The target was the protein RibT, and the binder was an antibody Fv made of a heavy-chain variable domain (VH) and a light-chain variable domain (VL). The site on RibT took in the N-terminal strand and other strand residues, part of a helix, and two loops bearing polar and charged side chains.

Target sequence: MLIRYKKSFEKIAMGLLSFMPNEKDLKQLQQTIKDYETDTDRQLFLWKEDEDIVGAIGVEKKDSEVEIRHISVNPSHRHQGIGKQMMDALKHLFKTQVLVPNELTQSFFERCQGQQDQDISYNN

Starting design: VH: EVQLVESGGGLVQPGGSLRLSCAASGFTFSKYAMNWVRQAPGKGLEWVGQIYSKAKGGTTHYAESVKGRFTISRDDSKNSLYLQMNSLKTEDTAVYYCARTGSWLDDLDYWGQGTTVTVSS VL: DIVMTQTPLSLSVTPGQPASISCKSSQSVTYKEDFNFLNWVLQKPGQSPQRLIYEADERASGVPDRFSGSGSGTDFTLKISRVEAEDVGVYYCMQTYKGYTFGQGTKLEIK

Modelled complex:
Amino acid sequence: MLIRYKKSFEKIAMGLLSFMPNEKDLKQLQQTIKDYETDTDRQLFLWKEDEDIVGAIGVEKKDSEVEIRHISVNPSHRHQGIGKQMMDALKHLFKTQVLVPNELTQSFFERCQGQQDQDISYNN
Amino acid sequence: EVQLVESGGGLVQPGGSLRLSCAASGFTFSKYAMNWVRQAPGKGLEWVGQIYSKAKGGTTHYAESVKGRFTISRDDSKNSLYLQMNSLKTEDTAVYYCARTGSWLDDLDYWGQGTTVTVSS
Amino acid sequence: DIVMTQTPLSLSVTPGQPASISCKSSQSVTYKEDFNFLNWVLQKPGQSPQRLIYEADERASGVPDRFSGSGSGTDFTLKISRVEAEDVGVYYCMQTYKGYTFGQGTKLEIK
């Protein structure tokens, strides 16, 4: 299920975000988390399966559009539809806003619209 | 800055009709869901209805107390929200506010100053 | 409709003292146990309403940190750690989970 990021989840959230192409440096990961903690236009959500946190999705409010900046599923839980489930849960939270991808999340977003579960693969 | 300015209030007899307007500025109006909220004299706040953006289907939603009598519309080219009120009743007497739906769990983040509707015989 | 019930309906507080307002909903306004579709709105005397708290516990921009919200499910609380003269007005809780419903309001006055 989708939950809000909290400081107590920092380490697991950083681990999940490190799968994103632009989040390979510890200093950058720390700044990304700080931005989600302090910027009122950004929010980070986590995906909990039973007692495990296995996914992350981060957004930024841009006018009335909600840009998906980060999306990641733990490799051990891929191919189980978690990506689509996170997207569907976000649609419930943002009923009146349009969800849009960015360049890094475009491929994932398009595959979720086609109802396919995907591994997130990022090239340098 | 975000501004919402209501107009069109006045005195009307029961069974009559009135059209309220809300002029929006300081944001991209066409991308936001918009709401009407009213407050009867000496009473609390009551949500009247909402209209989604065109991108979300432009659908409208109403409180049961006004369904079938009130119609919400928008004109994105004029940055304007409208409330058409028909078959008015004395209990519709209130200050009417327009309010913008925010990004976080459908909050109401900005409110206008209100316009007064009095339904009296 | 989800009914929102506030207590107390009127509160008279000596400046510098704490205040607490309860809001109860007739059914849960919490999605997946963590997303609270609950807001607090303040209407100061002679003014239009303004957002105070969203998501049950997030302060709107410009709201002093003496205001805090808490709760989940059906039970929510707004607290003011030290009431100041500028805090007078009517406080409404509002749910956004299924449509929009306001509590009756709580009038805060300085004693």

Residues are numbered sequentially along each chain, without an antibody numbering scheme, and those not marked VH or VL belong to the target. All structures and binding outcomes described here were computed, and none was measured. Each mutant carried one swap and was compared with the best design so far, from which it was made.

The VL E33V mutant, in CDR-L1, was inferior to the starting design by the score. VL Glu33 had only grazed target Met1, and no reliable model of the mutant complex was obtained. So slight a contact did not explain the decline. The glutamate stayed.

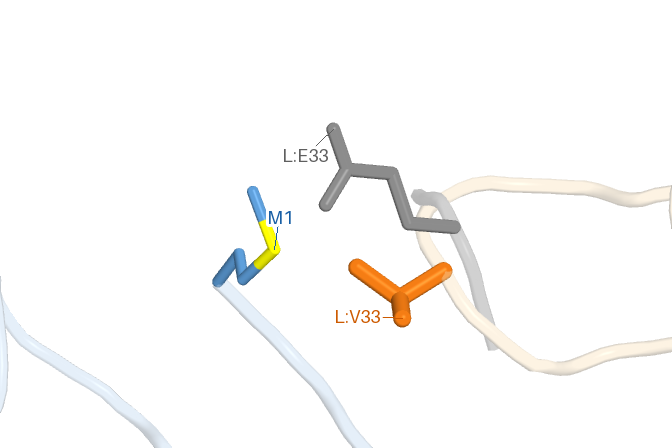
VL E33V beside target Met1, with the old side chain in gray, the new one in orange and the target in blue. Here and below, any dashes link polar atoms that lie close in one sampled model; the text counts only contacts that most of the models share.

Swapping in methionine with VL F35M also gave an inferior score. In the same loop, VL Phe35 had rested against target Leu2, Ile3, Arg4, Phe45 and Leu93, spanning the strands and the helix. The mutant could not be placed with confidence, but a flexible methionine probably covered this largely nonpolar patch less well than a broad, rigid ring.

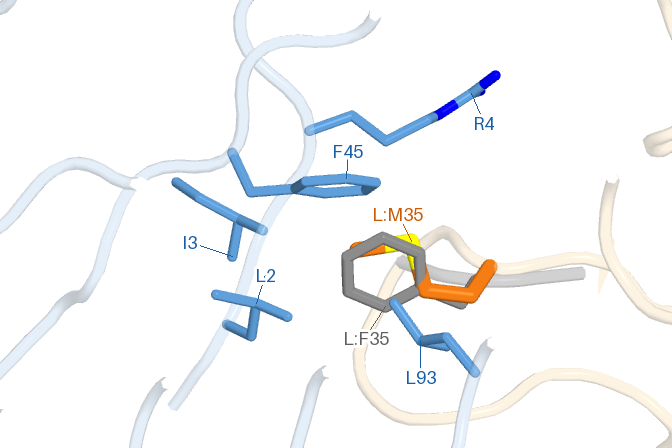
VL F35M with target Leu2, Ile3, Arg4, Phe45 and Leu93.

In CDR-H2, VH Y52S proved inferior by the score, and the starting design stood. The ring of VH Tyr52 had lain against target Thr96. Serine was perhaps too short to reach that loop, although the mutant's binding geometry was too uncertain to confirm this.

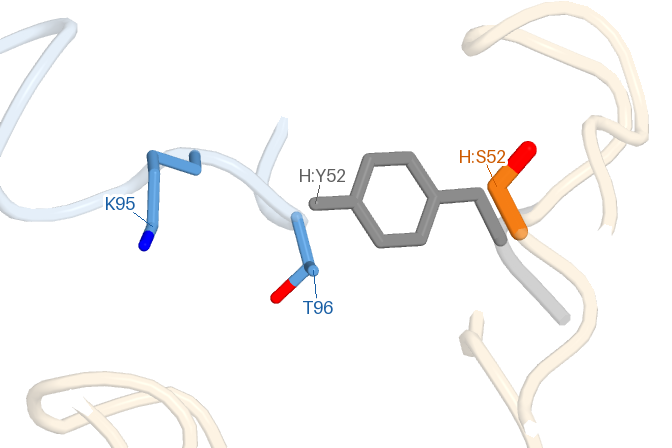
VH Y52S with target Lys95 and Thr96.

The VH S103T mutant, in CDR-H3, was far superior by the score and became the best design so far. VH Ser103 had packed against target Lys61 alone, whereas the threonine reached Phe94 as well. Threonine retains the hydroxyl and adds a methyl group, which plausibly filled space beside the aromatic ring. Its branching may also have steadied the loop.

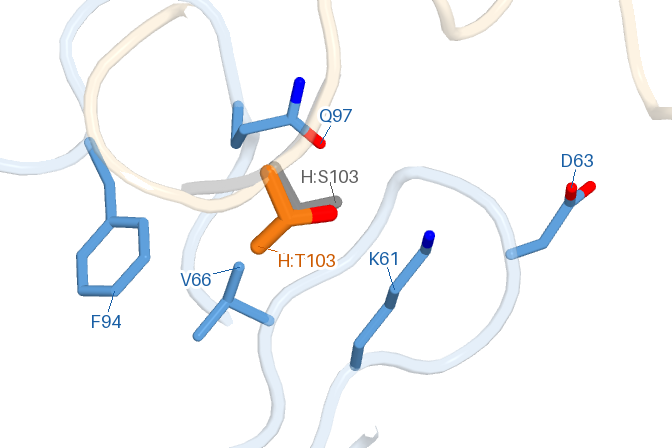
VH S103T among target Lys61, Asp63, Val66, Phe94 and Gln97.

Against this new background, the CDR-L1 swap VL Y31S was far inferior by the score. VL Tyr31 had covered His92 and Leu93 on the target helix, while serine scarcely reached Leu93. The losses extended to other residues: VH Leu105 parted from Leu93, VL Phe35 from Leu2, and VL Asp34 lost its hydrogen bond to the Arg4 backbone. The ring thus appeared to help seat its neighbours on both chains.

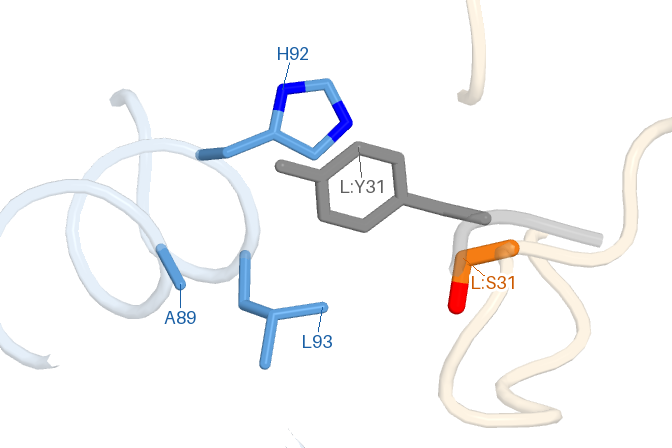
VL Y31S facing target Ala89, His92 and Leu93.

VH R100L, at the base of CDR-H3, scored as inferior and was discarded. VH Arg100 had sat close to target Lys61, a pairing of positive charges that would ordinarily be unfavorable. Leucine removed that pairing but made no lasting contact of its own, and VL Phe35 lost its packing against Ile3. The arginine may have supported the loop's shape in a way that outweighed any repulsion.

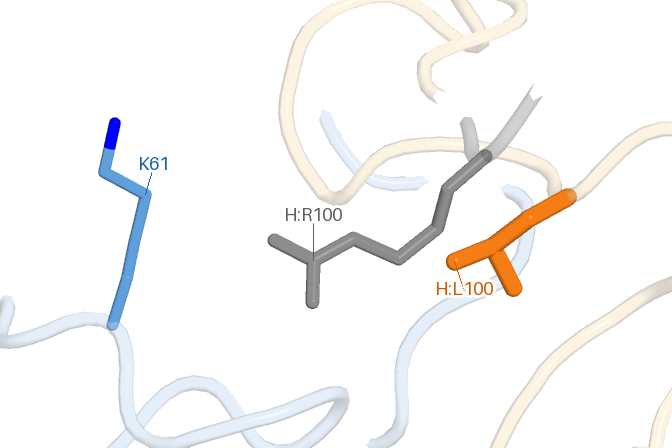
VH R100L near target Lys61.

With VL E33F, the score was inferior to that of the best design so far. Phenylalanine packed against target Met1, which the glutamate had only brushed, so the added contact brought no net benefit. Since valine had also fared poorly, this CDR-L1 position seemed to prefer a charged, well-solvated group to a hydrophobic one.

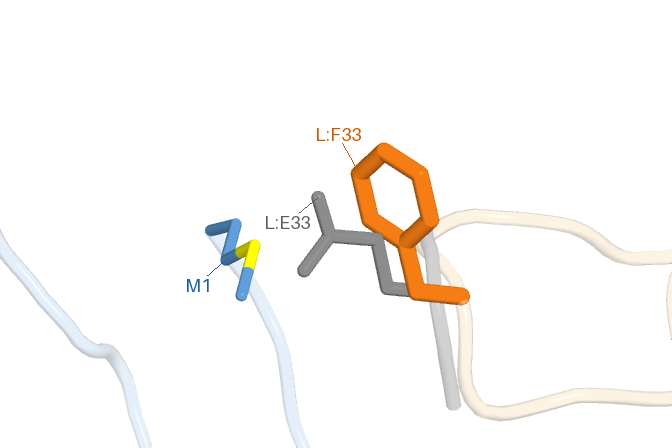
VL E33F beside target Met1.

The VL Y31F swap left the score essentially unchanged and was not adopted. Phenylalanine preserved the packing against target His92 and Leu93 and also touched Ala89. Set beside the serine mutant, this suggested that the aromatic ring was what mattered on the helix and that the hydroxyl was dispensable.

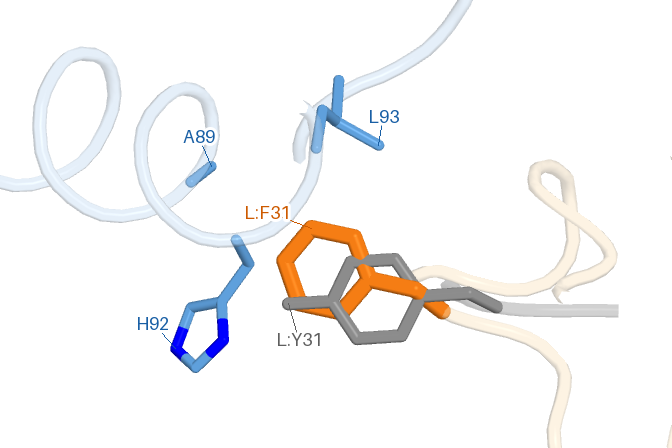
VL Y31F facing target Ala89, His92 and Leu93.

In CDR-H1, VH Y32W was superior by the score and was carried forward with VH S103T. Like the tyrosine, tryptophan lay against target Asp63 and Ser64 and hydrogen-bonded to Asp63, though it gave up the bonds to the backbone of both residues. In CDR-H3, the backbone of VH Gly102 regained a hydrogen bond to Gln97 and that of VH Thr103 formed one to Lys61, while VH Trp104 lost contact with Phe94. The benefit of the larger ring may therefore have come partly from how the adjacent loop settled.

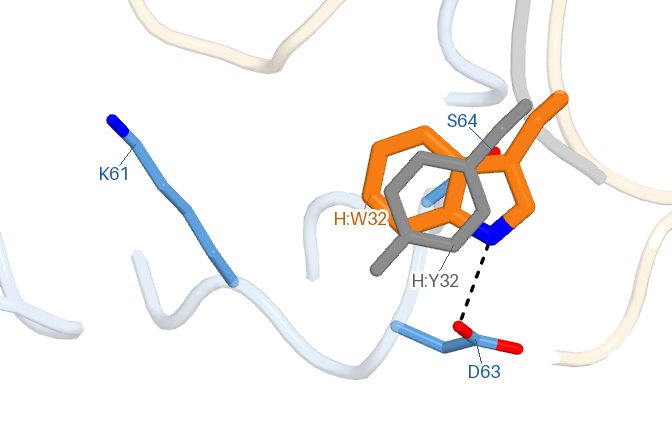
VH Y32W with target Lys61, Asp63 and Ser64.

The neighbouring swap, VH K31Y, produced an inferior score. VH Lys31 had hydrogen-bonded through its backbone to target Ser64, against which the tyrosine merely packed. VH Trp104 recovered its contact with Phe94, but the hydrogen bonds from VH Trp32 to Asp63, VH Gly102 to Gln97 and VH Thr103 to Lys61 disappeared. Another bulky ring probably disturbed the fit along this polar stretch.

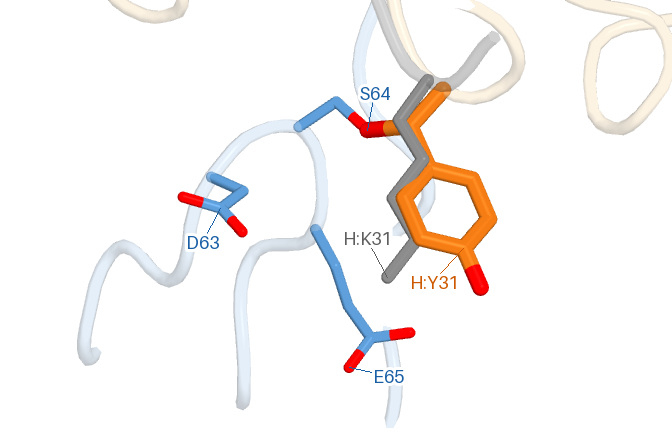
VH K31Y with target Asp63, Ser64 and Glu65.

Removing a CDR-L1 side chain with VL D34G was likewise inferior by the score. VL Asp34 had engaged target Arg4 through a salt bridge, packing and a hydrogen bond to its backbone, whereas glycine offered only a main-chain hydrogen bond. VH Thr103 also lost its hold on Lys61. New packing of VH Trp104 against Phe45, Leu93 and Phe94 apparently did not make up for these losses, and the aspartate was retained.

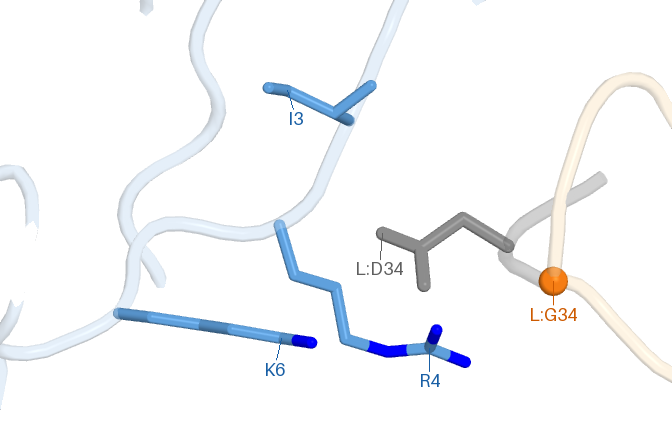
VL D34G with target Ile3, Arg4 and Lys6.

The VL K32M mutant scored as superior and took over as the best design so far. In CDR-L1, VL Lys32 had made only glancing contact with target Met1 and Leu2. Methionine settled against both and extended to Trp47 and Ala89. In addition, VL Tyr31 gained contact with Ala89, and VL Glu55 formed a salt bridge with Arg4. Methionine is nearly as long as lysine but has no charge to desolvate, which likely let it enter this hydrophobic patch.

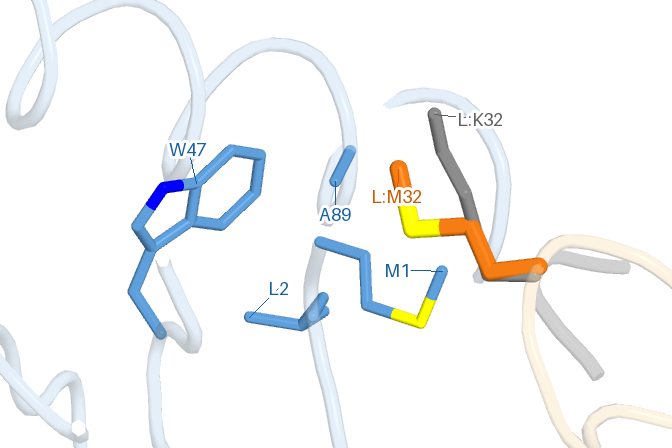
VL K32M among target Met1, Leu2, Trp47 and Ala89.

By the score, the CDR-H3 swap VH W104N was superior, and it too was kept. VH Trp104 had been lying against target Phe45, Leu93 and Phe94, and asparagine exchanged that packing for a hydrogen bond to Lys61. VH Asp106 regained a hydrogen bond to Thr96, while the salt bridge from VL Glu55 to Arg4 was lost. The tryptophan's contacts had shifted from mutant to mutant, so its ring may never have fitted well. A small amide seemed a better partner for the lysine.

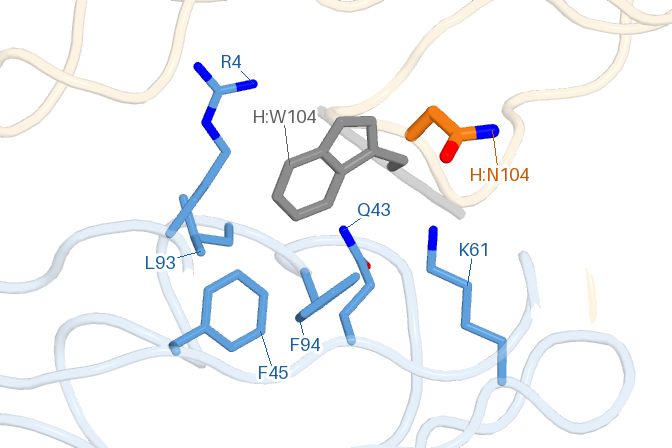
VH W104N with target Arg4, Gln43, Phe45, Lys61, Leu93 and Phe94.

VH G102Q, in the same loop, was inferior by the score. The backbone of VH Gly102 had hydrogen-bonded to target Gln97, which the new glutamine hardly touched. VH Thr103 gained a hydrogen bond to Lys61, but VH Thr101 came away from Thr96. Having no side chain, glycine presumably allowed a close approach or a backbone turn that glutamine could not match.

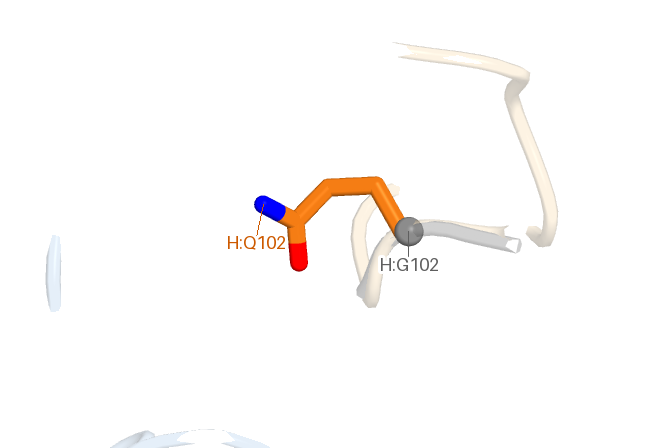
VH G102Q, with no target residue near enough to be drawn.

Shortening an acidic side chain with VL E33D made no appreciable difference to the score, so glutamate remained. In this background both residues packed against target Met1. The tolerance of aspartate, unlike valine or phenylalanine, supported the inference that charge or polarity counted for more here than reach.

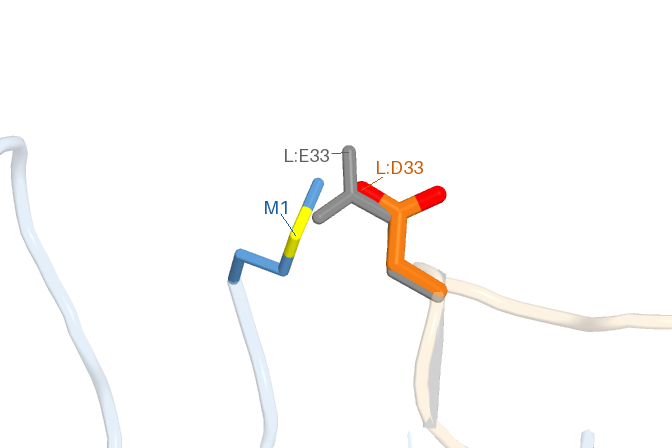
VL E33D beside target Met1.

The CDR-H1 mutant VH A33S scored about level with the best design so far and was set aside. Alanine and serine each rested against target Thr96, and the added hydroxyl found no hydrogen-bonding partner on the target. Either small residue appeared to fit.

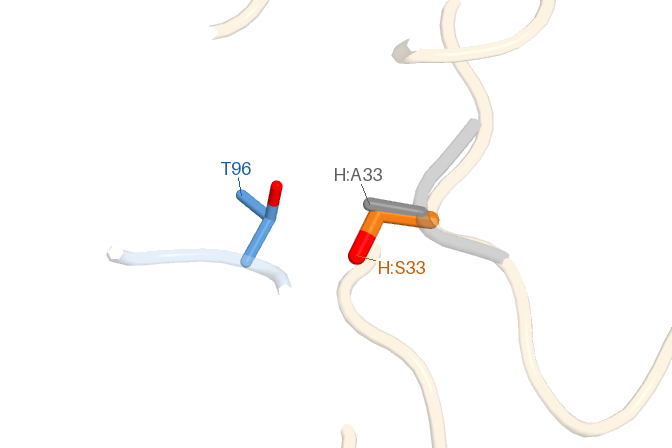
VH A33S beside target Thr96.

For VH K31R, the score was also much the same, and lysine was kept. VH Lys31 had formed a salt bridge with target Glu65 and a backbone hydrogen bond to Ser64. Arginine preserved the hydrogen bond, packed against Glu65 and paired with Asp63 instead. With acidic residues on both sides of Ser64, one salt bridge seemed as useful as the other.

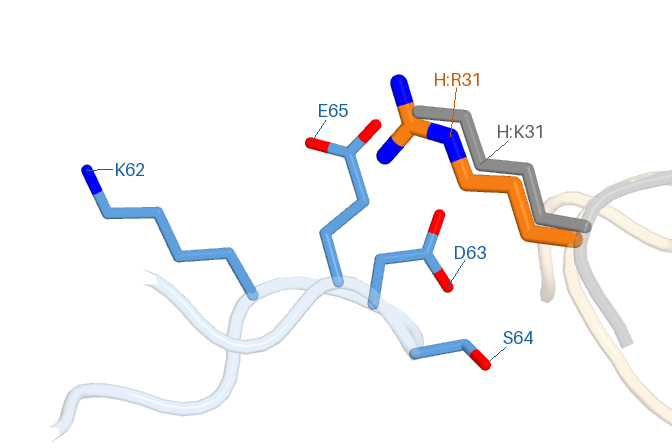
VH K31R with target Lys62, Asp63, Ser64 and Glu65.

The best design overall combined VH Y32W, VH S103T, VH W104N and VL K32M. It was far superior to the starting design by the score, and its interface was predicted with confidence.

Final design: VH: EVQLVESGGGLVQPGGSLRLSCAASGFTFSKWAMNWVRQAPGKGLEWVGQIYSKAKGGTTHYAESVKGRFTISRDDSKNSLYLQMNSLKTEDTAVYYCARTGTNLDDLDYWGQGTTVTVSS VL: DIVMTQTPLSLSVTPGQPASISCKSSQSVTYMEDFNFLNWVLQKPGQSPQRLIYEADERASGVPDRFSGSGSGTDFTLKISRVEAEDVGVYYCMQTYKGYTFGQGTKLEIK

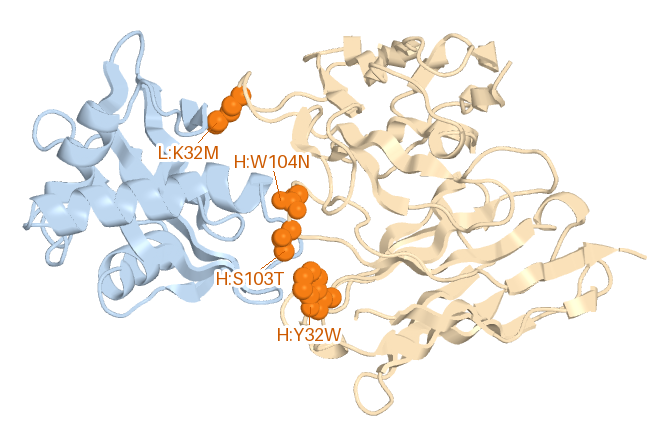
The final complex, with RibT in pale blue, the Fv in pale orange and the side chains that differ from the start as orange spheres.

Taken together, the predictions favored a binder that met the two parts of the site with different chemistry. Over the N-terminal strand and helix, CDR-L1 carried a mostly hydrophobic interface, with an aromatic ring at VL 31, methionine at VL 32 and phenylalanine at VL 35. Between these, the favored residues were acidic: aspartate at VL 34 to pair with Arg4, and either glutamate or aspartate at VL 33. Around the target's loops, the predictions favored lysine or arginine at VH 31, tryptophan at VH 32, and a small residue at VH 33 with tyrosine at VH 52 against Thr96. In CDR-H3 they favored the compact run of VH Gly102, Thr103 and Asn104, which supplied hydrogen bonds to Gln97 and Lys61.

The swaps to avoid, on the same predictions, were those that removed the rings at VL 31, VL 35 or VH 52, stripped the side chain from VL 34, made VL 33 hydrophobic, or placed tyrosine at VH 31 or glutamine at VH 102. Arginine at VH 100 was preferred to leucine despite the like charge nearby. Added hydrophobic contact was favored at some positions but was no general guide, as the preference for asparagine over tryptophan at VH 104 showed.